The target was a response regulator receiver protein.

Target sequence: MTAERTVLLVEDNDDLASLYRRYLDGEYRVRSARTGREAIRKATPAVDLVVLDHKLPDMLGTDIHDQFRTSGLTTPVVMVSGTDPELLPDSDGIAAWLIKPFYKEELQETVQAVLTAAEPER

Starting minibinder sequence: SRRNMERLYIQYNGLLEEMPDEEVAASLFIRQIERILKERKLSPEYRRSYEEVLRQFREKLARLQQ

Co-folded model of the target and the binder:
Amino acid sequence: MTAERTVLLVEDNDDLASLYRRYLDGEYRVRSARTGREAIRKATPAVDLVVLDHKLPDMLGTDIHDQFRTSGLTTPVVMVSGTDPELLPDSDGIAAWLIKPFYKEELQETVQAVLTAAEPER
Amino acid sequence: SRRNMERLYIQYNGLLEEMPDEEVAASLFIRQIERILKERKLSPEYRRSYEEVLRQFREKLARLQQ
Repeated sequence: MTAERTVLLVEDNDDLASLYRRYLDGEYRVRSARTGREAIRKATPAVDLVVLDHKLPDMLGTDIHDQFRTSGLTTPVVMVSGTDPELLPDSDGIAAWLIKPFYKEELQETVQAVLTAAEPER
Repeated sequence: SRRNMERLYIQYNGLLEEMPDEEVAASLFIRQIERILKERKLSPEYRRSYEEVLRQFREKLARLQQ
């Protein structure tokens, strides 16, 4: 366990989840969820950032983000999508969008930049 | 390398789950690889892998469009 910051990774595809976890391991403590409902349960104050797939079996990622905001959570969200970048929804408060495919450093740099821009965690 | 190419294919399969129209999925995938190759400095190994996958997907798209 080498990282102080905790990232919640929300991805229903097992191969993608394993890939993204490998990109983040070593820098962050990674917790996983496969559905929107699971993500909502696991988004505790101990989570510093959420990497959130926009398309999940039960919910859209933007709906999950809205529910975090309604519940008073200000945890930053990095949204992951295969959607054409020109068609991305205008969602206030999404810290960054990553369009598939992306490579290891792109995910790592985006997560670090979002964490740096957020208020310091204890 | 073959491992880097496999990682790209994993991402394509994920994209195809979101966009099951194979021609559309391949088109978007190609566009993203082209952007990465143009905009990012990649190690020679990563660049070679991205270029080979790009070649394969351009051939795939051409076949899908015939």

All the structures and binding outcomes here were computed, and none was measured.

## Design 1: positions 35 and 50

Predicted binding by the p.Arg35Leu + p.Tyr50Val variant trailed that of the starting binder, which remained the parent (the best design so far). Binder Arg35, in helix 2, had no consistent target contact, and Tyr50, in helix 3, only grazed target Tyr103. The variant could not be placed reliably, and such sparse contacts did not explain the loss.

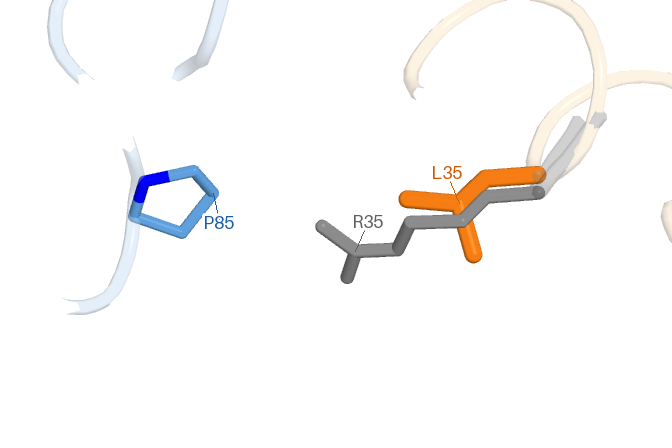
The p.Arg35Leu swap near target Pro85, overlaid on the parent's pose, with the old side chain gray, the new one orange and the target blue. These views use one predicted model apiece and draw its polar contacts as dashes; the description keeps to bonds found in a majority of the models.

## Design 2: positions 11 and 17

The p.Gln11Ser + p.Glu17Lys variant seemed, in the model, to bind about as strongly as the parent. In helix 1, binder Gln11 had rested against target Leu19 and Pro101 and hydrogen-bonded to the Phe102 backbone. In a different pose, Ser11 bonded to the Pro101 backbone and touched Pro101 and Phe102. Binder Lys17 lost both the glutamate's hydrogen bond to target Asn13 and its unfavorable closeness to Asp12. Gains and losses may have cancelled, and neither swap was kept.

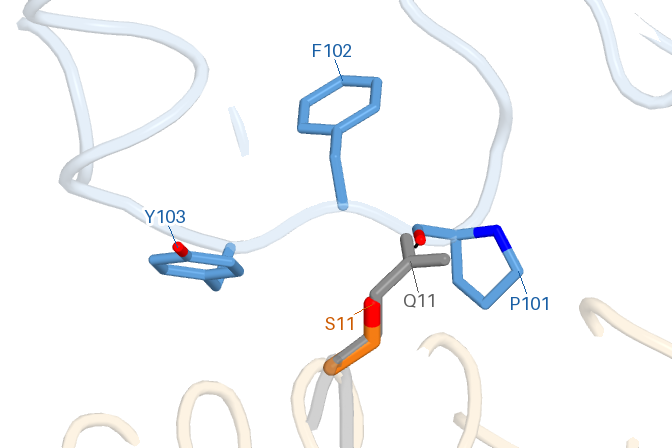
The p.Gln11Ser swap with target Pro101, Phe102 and Tyr103, the parent overlaid on the new pose.

## Design 3: positions 14 and 28

Given p.Gly14Thr + p.Leu28Gln, predicted binding stayed level. Binder Gly14 had brushed target Asn13, Leu16 and Lys100, while binder Leu28, in helix 2, lay against target Asp84. The variant's placement was too uncertain to say what the polar replacements did, and the parent stood.

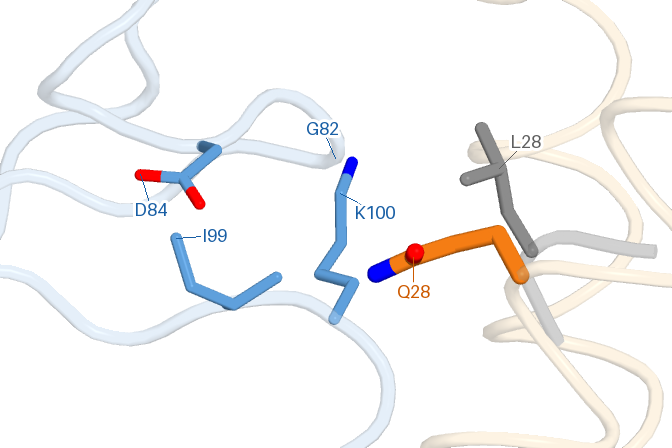
The p.Leu28Gln swap with target Gly82, Asp84, Ile99 and Lys100.

## Design 4: position 40

Under p.Arg40Gln, computed affinity moved downward. From a binder loop, Arg40 had leaned on and hydrogen-bonded to target Tyr103 and formed a salt bridge with Glu109. Glutamine is shorter and uncharged, so losing that bridge plausibly mattered in this parent, although the variant gave no dependable pose. The swap was dropped.

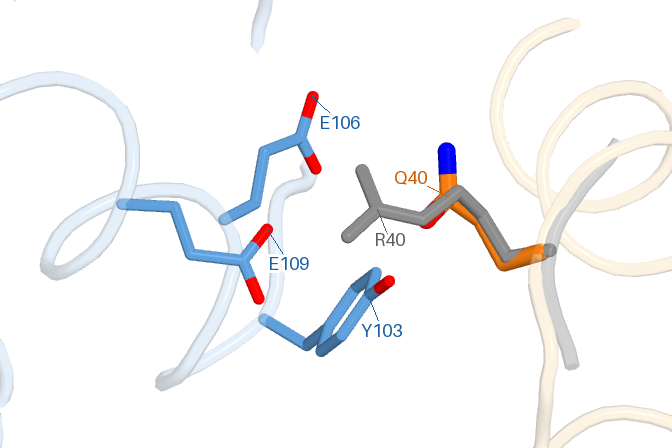
The p.Arg40Gln swap, overlaid on the parent's pose, with target Tyr103, Glu106 and Glu109.

## Design 5: positions 11 and 32

For p.Gln11Ile + p.Gln32Asp, the prediction amounted to a setback. Both binder glutamines had hydrogen-bonded to the target backbone, Gln11 at Phe102 and Gln32 at Ile99, and Gln32 also lay along target Ile99, Lys100 and Pro101. An isoleucine side chain cannot hydrogen-bond, and aspartate has less reach than glutamine and lacks its donor group. Either swap could have hurt, but no trustworthy pose emerged. Neither was kept.

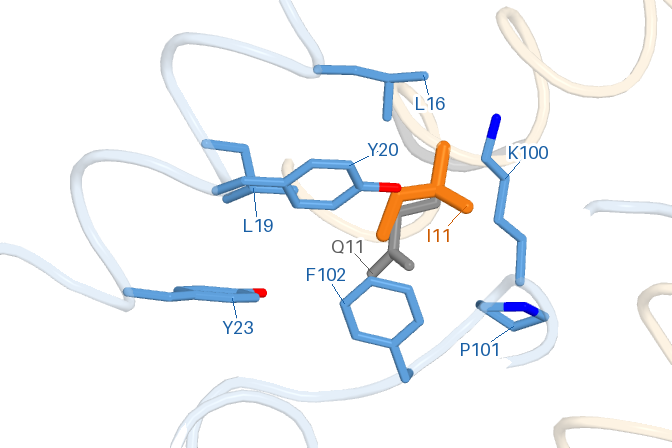
The p.Gln11Ile swap, overlaid on the parent's pose, among target residues including Leu16, Leu19, Pro101 and Phe102.

## Design 6: position 46

Modelled binding by the p.Tyr46Leu variant resembled that of the parent. Neither side chain at this helix 3 position made lasting contact with the target, which fitted the neutral result. Tyr46 stayed.

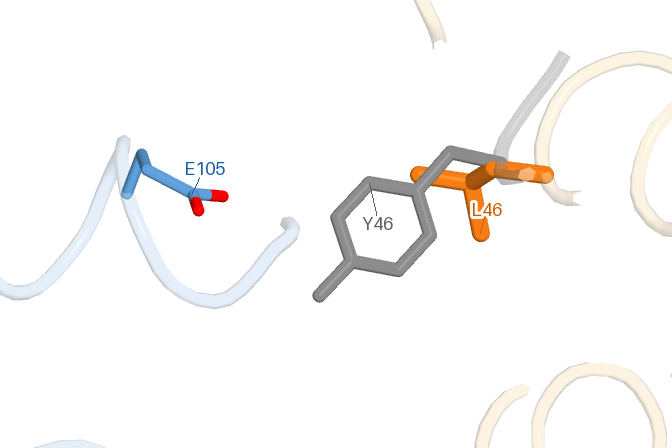
The p.Tyr46Leu swap with target Glu105.

## Design 7: positions 14 and 28

The p.Gly14Ala + p.Leu28Arg variant appeared, by prediction, to bind more strongly than the parent. Binder Ala14 settled against target Leu16, which glycine had only skimmed. Binder Arg28 traded leucine's contact with target Asp84 for a hydrogen bond to the Gly82 backbone.

Alanine adds a little nonpolar surface and favors a helix more than glycine does, while arginine offers long reach and a positive charge near an acidic loop residue. Either could have helped, and both went into the new parent.

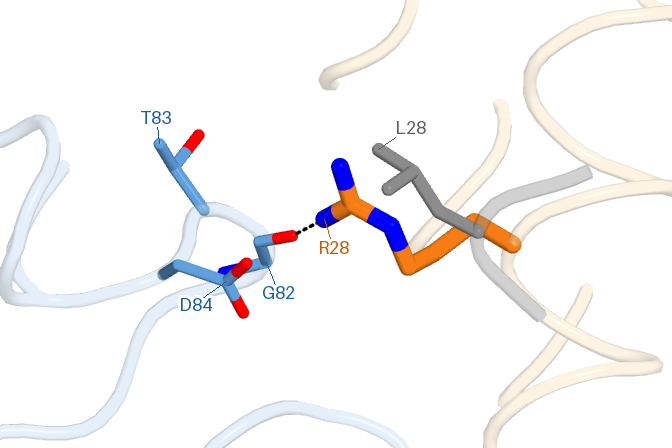
The p.Leu28Arg swap with target Gly82, Thr83 and Asp84.

## Design 8: position 4

With p.Asn4Asp, computed binding held level. Neither residue, early in binder helix 1, engaged the target steadily, so the added charge presumably had little to act on. The parent was unchanged.

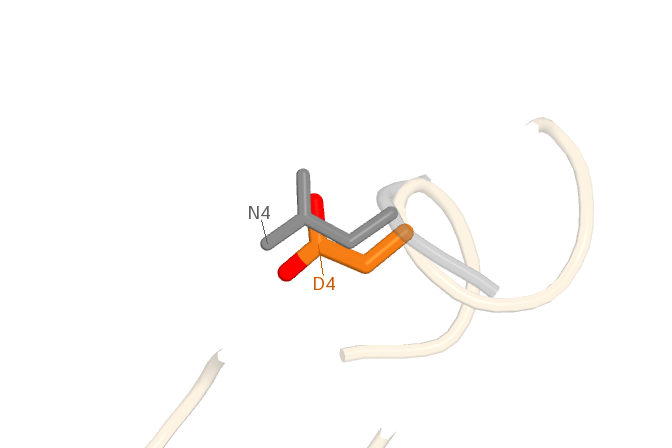
The p.Asn4Asp swap, with no target residue near enough to draw.

## Design 9: positions 14 and 28

Under p.Ala14Gly + p.Arg28Met, predicted affinity moved downward. Glycine removed the methyl group that had met target Leu16, and methionine could not supply arginine's hydrogen bond to target Gly82. The pose was unresolved, but the loss supported the value of at least one of the parent's residues, and both were retained.

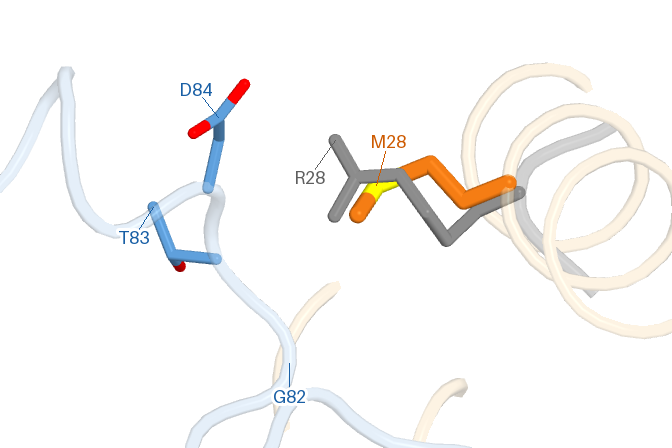
The p.Arg28Met swap with target Gly82, Thr83 and Asp84.

## Design 10: positions 15 and 32

The computed verdict on p.Leu15Ile + p.Gln32Val was a large setback. Binder Leu15 had touched target Gly82, while binder Gln32 ran along target Ile99 to Pro101 and hydrogen-bonded to the backbones of Ile99 and Pro101. Valine cannot make those bonds, and both replacements branch close to the backbone, which can sit awkwardly in a helix. Without a reliable pose, these remained possible causes only. Both swaps were discarded.

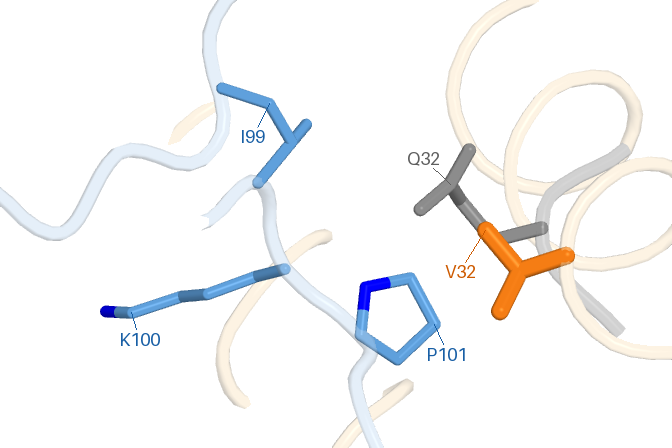
The p.Gln32Val swap with target Ile99, Lys100 and Pro101.

## Design 11: positions 7 and 22

Predicted binding by the p.Arg7Asp + p.Glu22Asn variant surpassed that of the parent. Binder Arg7 had touched target Leu19 but held its positive charge close to target Arg22. Asp7 kept the Leu19 contact, formed a salt bridge with Arg22, and both touched and hydrogen-bonded to target Tyr23. In a binder loop, Asn22 just reached target Thr83, where Glu22 had had no regular partner.

The pose also shifted. Binder Asn4 met target Tyr103, and binder Leu8 met Pro101 and Tyr103. Binder Glu17 lost its bond to target Asn13 and its proximity to Asp12, and binder Glu18 lost its bond to the target Gly82 backbone. Turning repulsion into attraction was an appealing explanation, but neither swap was tested alone. Both were carried forward.

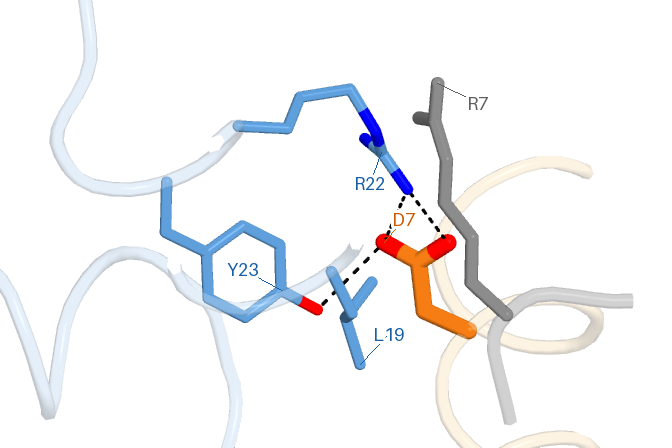
The p.Arg7Asp swap with target Leu19, Arg22 and Tyr23.

## Design 12: position 61

The p.Leu61Lys variant seemed to bind more strongly than the parent in the prediction, and it became the new parent. Neither leucine nor lysine at this helix 3 position held any steady contact with the target, so the contacts left the gain unexplained.

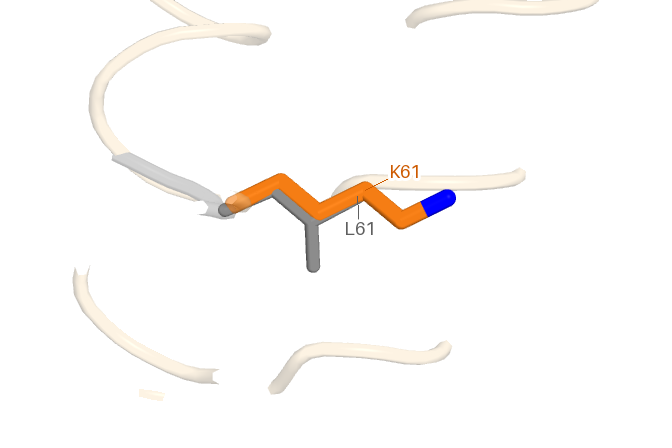
The p.Leu61Lys swap, with no target residue close enough to show.

## Design 13: positions 7 and 11

Given p.Asp7Leu + p.Gln11Met, modelled binding dropped sharply. Leucine could not reproduce the salt bridge from binder Asp7 to target Arg22 or its hydrogen bond to Tyr23. Methionine lacked the amide with which binder Gln11, nestled among target Leu16, Leu19 and Pro101, had bonded to the Phe102 backbone. No convincing pose was found, but the result suggested that this largely nonpolar patch also needed polar partners. The parent stayed.

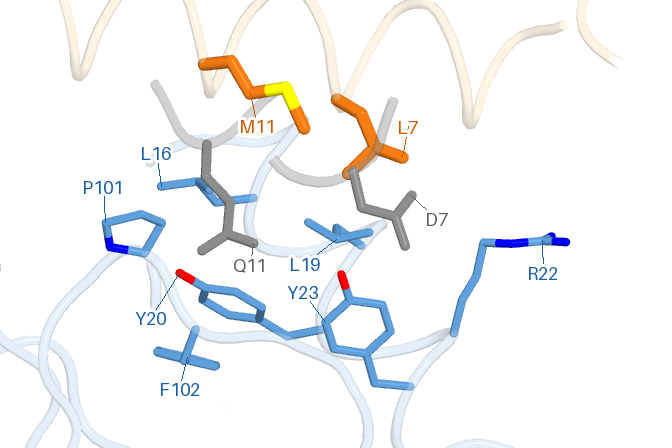
The p.Asp7Leu + p.Gln11Met swaps among target residues including Leu19, Arg22, Tyr23 and Phe102.

## Design 14: positions 14 and 24

Under p.Ala14Leu + p.Val24Asp, expected affinity moved far downward. Binder Ala14 had fitted against target Leu16, and binder Val24, in helix 2, against target Asp84 and Leu87. Leucine may have been too bulky for its site, and aspartate may have repelled Asp84 while giving up nonpolar contact with Leu87. The variant's position on the target was uncertain, and neither swap was kept.

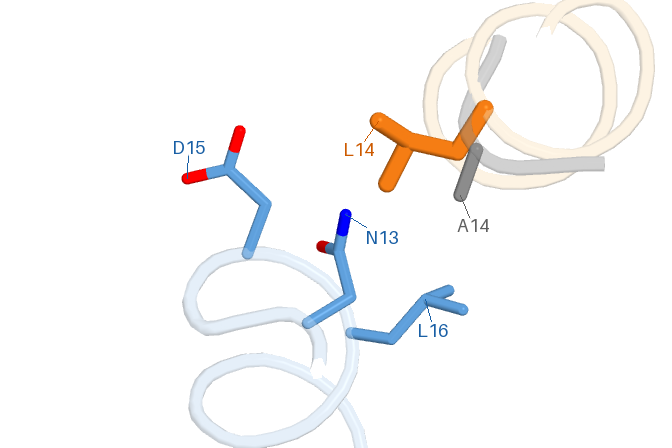
The p.Ala14Leu swap with target Asn13, Asp15 and Leu16.

## Design 15: positions 13 and 40

For p.Asn13Arg + p.Arg40Gln, the predicted result was an improvement, and both swaps were kept. Binder position 13 had no persistent target contact before or after. Binder Arg40 by now only grazed target Tyr103, and Gln40 made no stable contact.

The same p.Arg40Gln swap had hurt in design 4, when arginine still bridged to target Glu109. With that bridge already gone, it was probably cheaper to replace, though the contacts did not account for the gain.

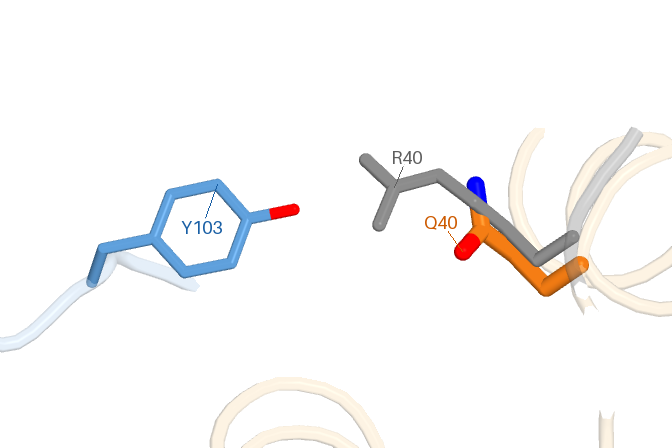
The p.Arg40Gln swap with target Tyr103.

## Design 16: positions 4 and 17

Computed binding by the p.Asn4Asp + p.Glu17Ala variant resembled that of the parent. Binder Asp4 lay against target Tyr103 as the similarly sized asparagine had, and binder Ala17 gave up only a glancing contact with target Asn13. Neither swap was adopted.

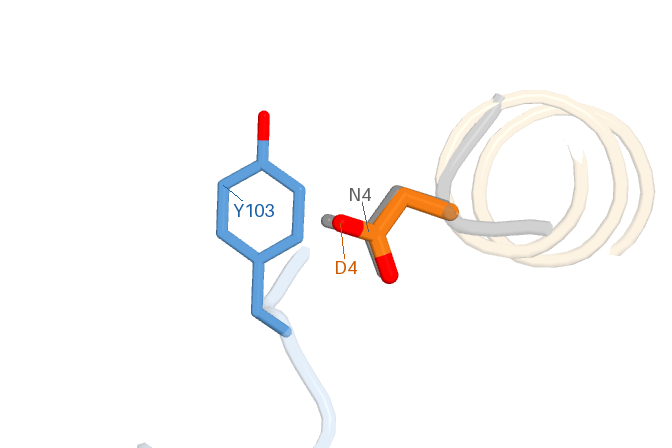
The p.Asn4Asp swap with target Tyr103.

## The resulting binder and what the target favored

Design 15 was the best overall, with far better predicted binding than the start and a confidently modelled interface. It carried p.Arg7Asp + p.Asn13Arg + p.Gly14Ala + p.Glu22Asn + p.Leu28Arg + p.Arg40Gln + p.Leu61Lys.

Final sequence: SRRNMEDLYIQYRALLEEMPDNEVAASRFIRQIERILKEQKLSPEYRRSYEEVLRQFREKKARLQQ

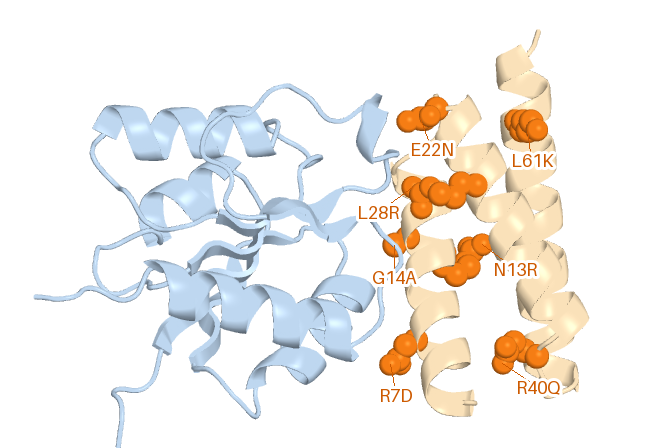
The whole final complex, with the target pale blue, the binder pale orange and side chains that differ from the start as orange spheres.

Along binder helix 1, the predictions favored an acidic residue at position 7, facing target Arg22 and Tyr23, and a small one such as alanine at 14, against target Leu16. Position 11 appeared to need a side chain able to hydrogen-bond to the target backbone around Pro101 and Phe102. In the final model, binder Leu8, Tyr12 and Phe29 supplied nonpolar surface against target Pro101. Binder Glu18 formed a salt bridge with target Lys100, despite lying near the target's acidic Glu11, Asp12 and Asp53.

Around the target's Gly82 to Asp84 loop, the favored binder had asparagine at 22, hydrogen-bonded to target Thr83, and nonpolar valine at 24, against target Asp84 and Leu87. Its long, basic Arg28 ended up bridging to target Asp84 and bonding to the Gly82 and Lys100 backbones.

The predictions disfavored designs with nonpolar replacements at binder positions 7 and 11, or with bulk at 14 and an acid at 24. Both designs that replaced binder Gln32 also lost ground, although it was not among the final contacts. All of these came from paired swaps, so they were firmer as warnings about combinations than about single residues. Overall, the predictions favored complementary charges and hydrogen bonds to the target's exposed backbone, set around snug nonpolar contacts.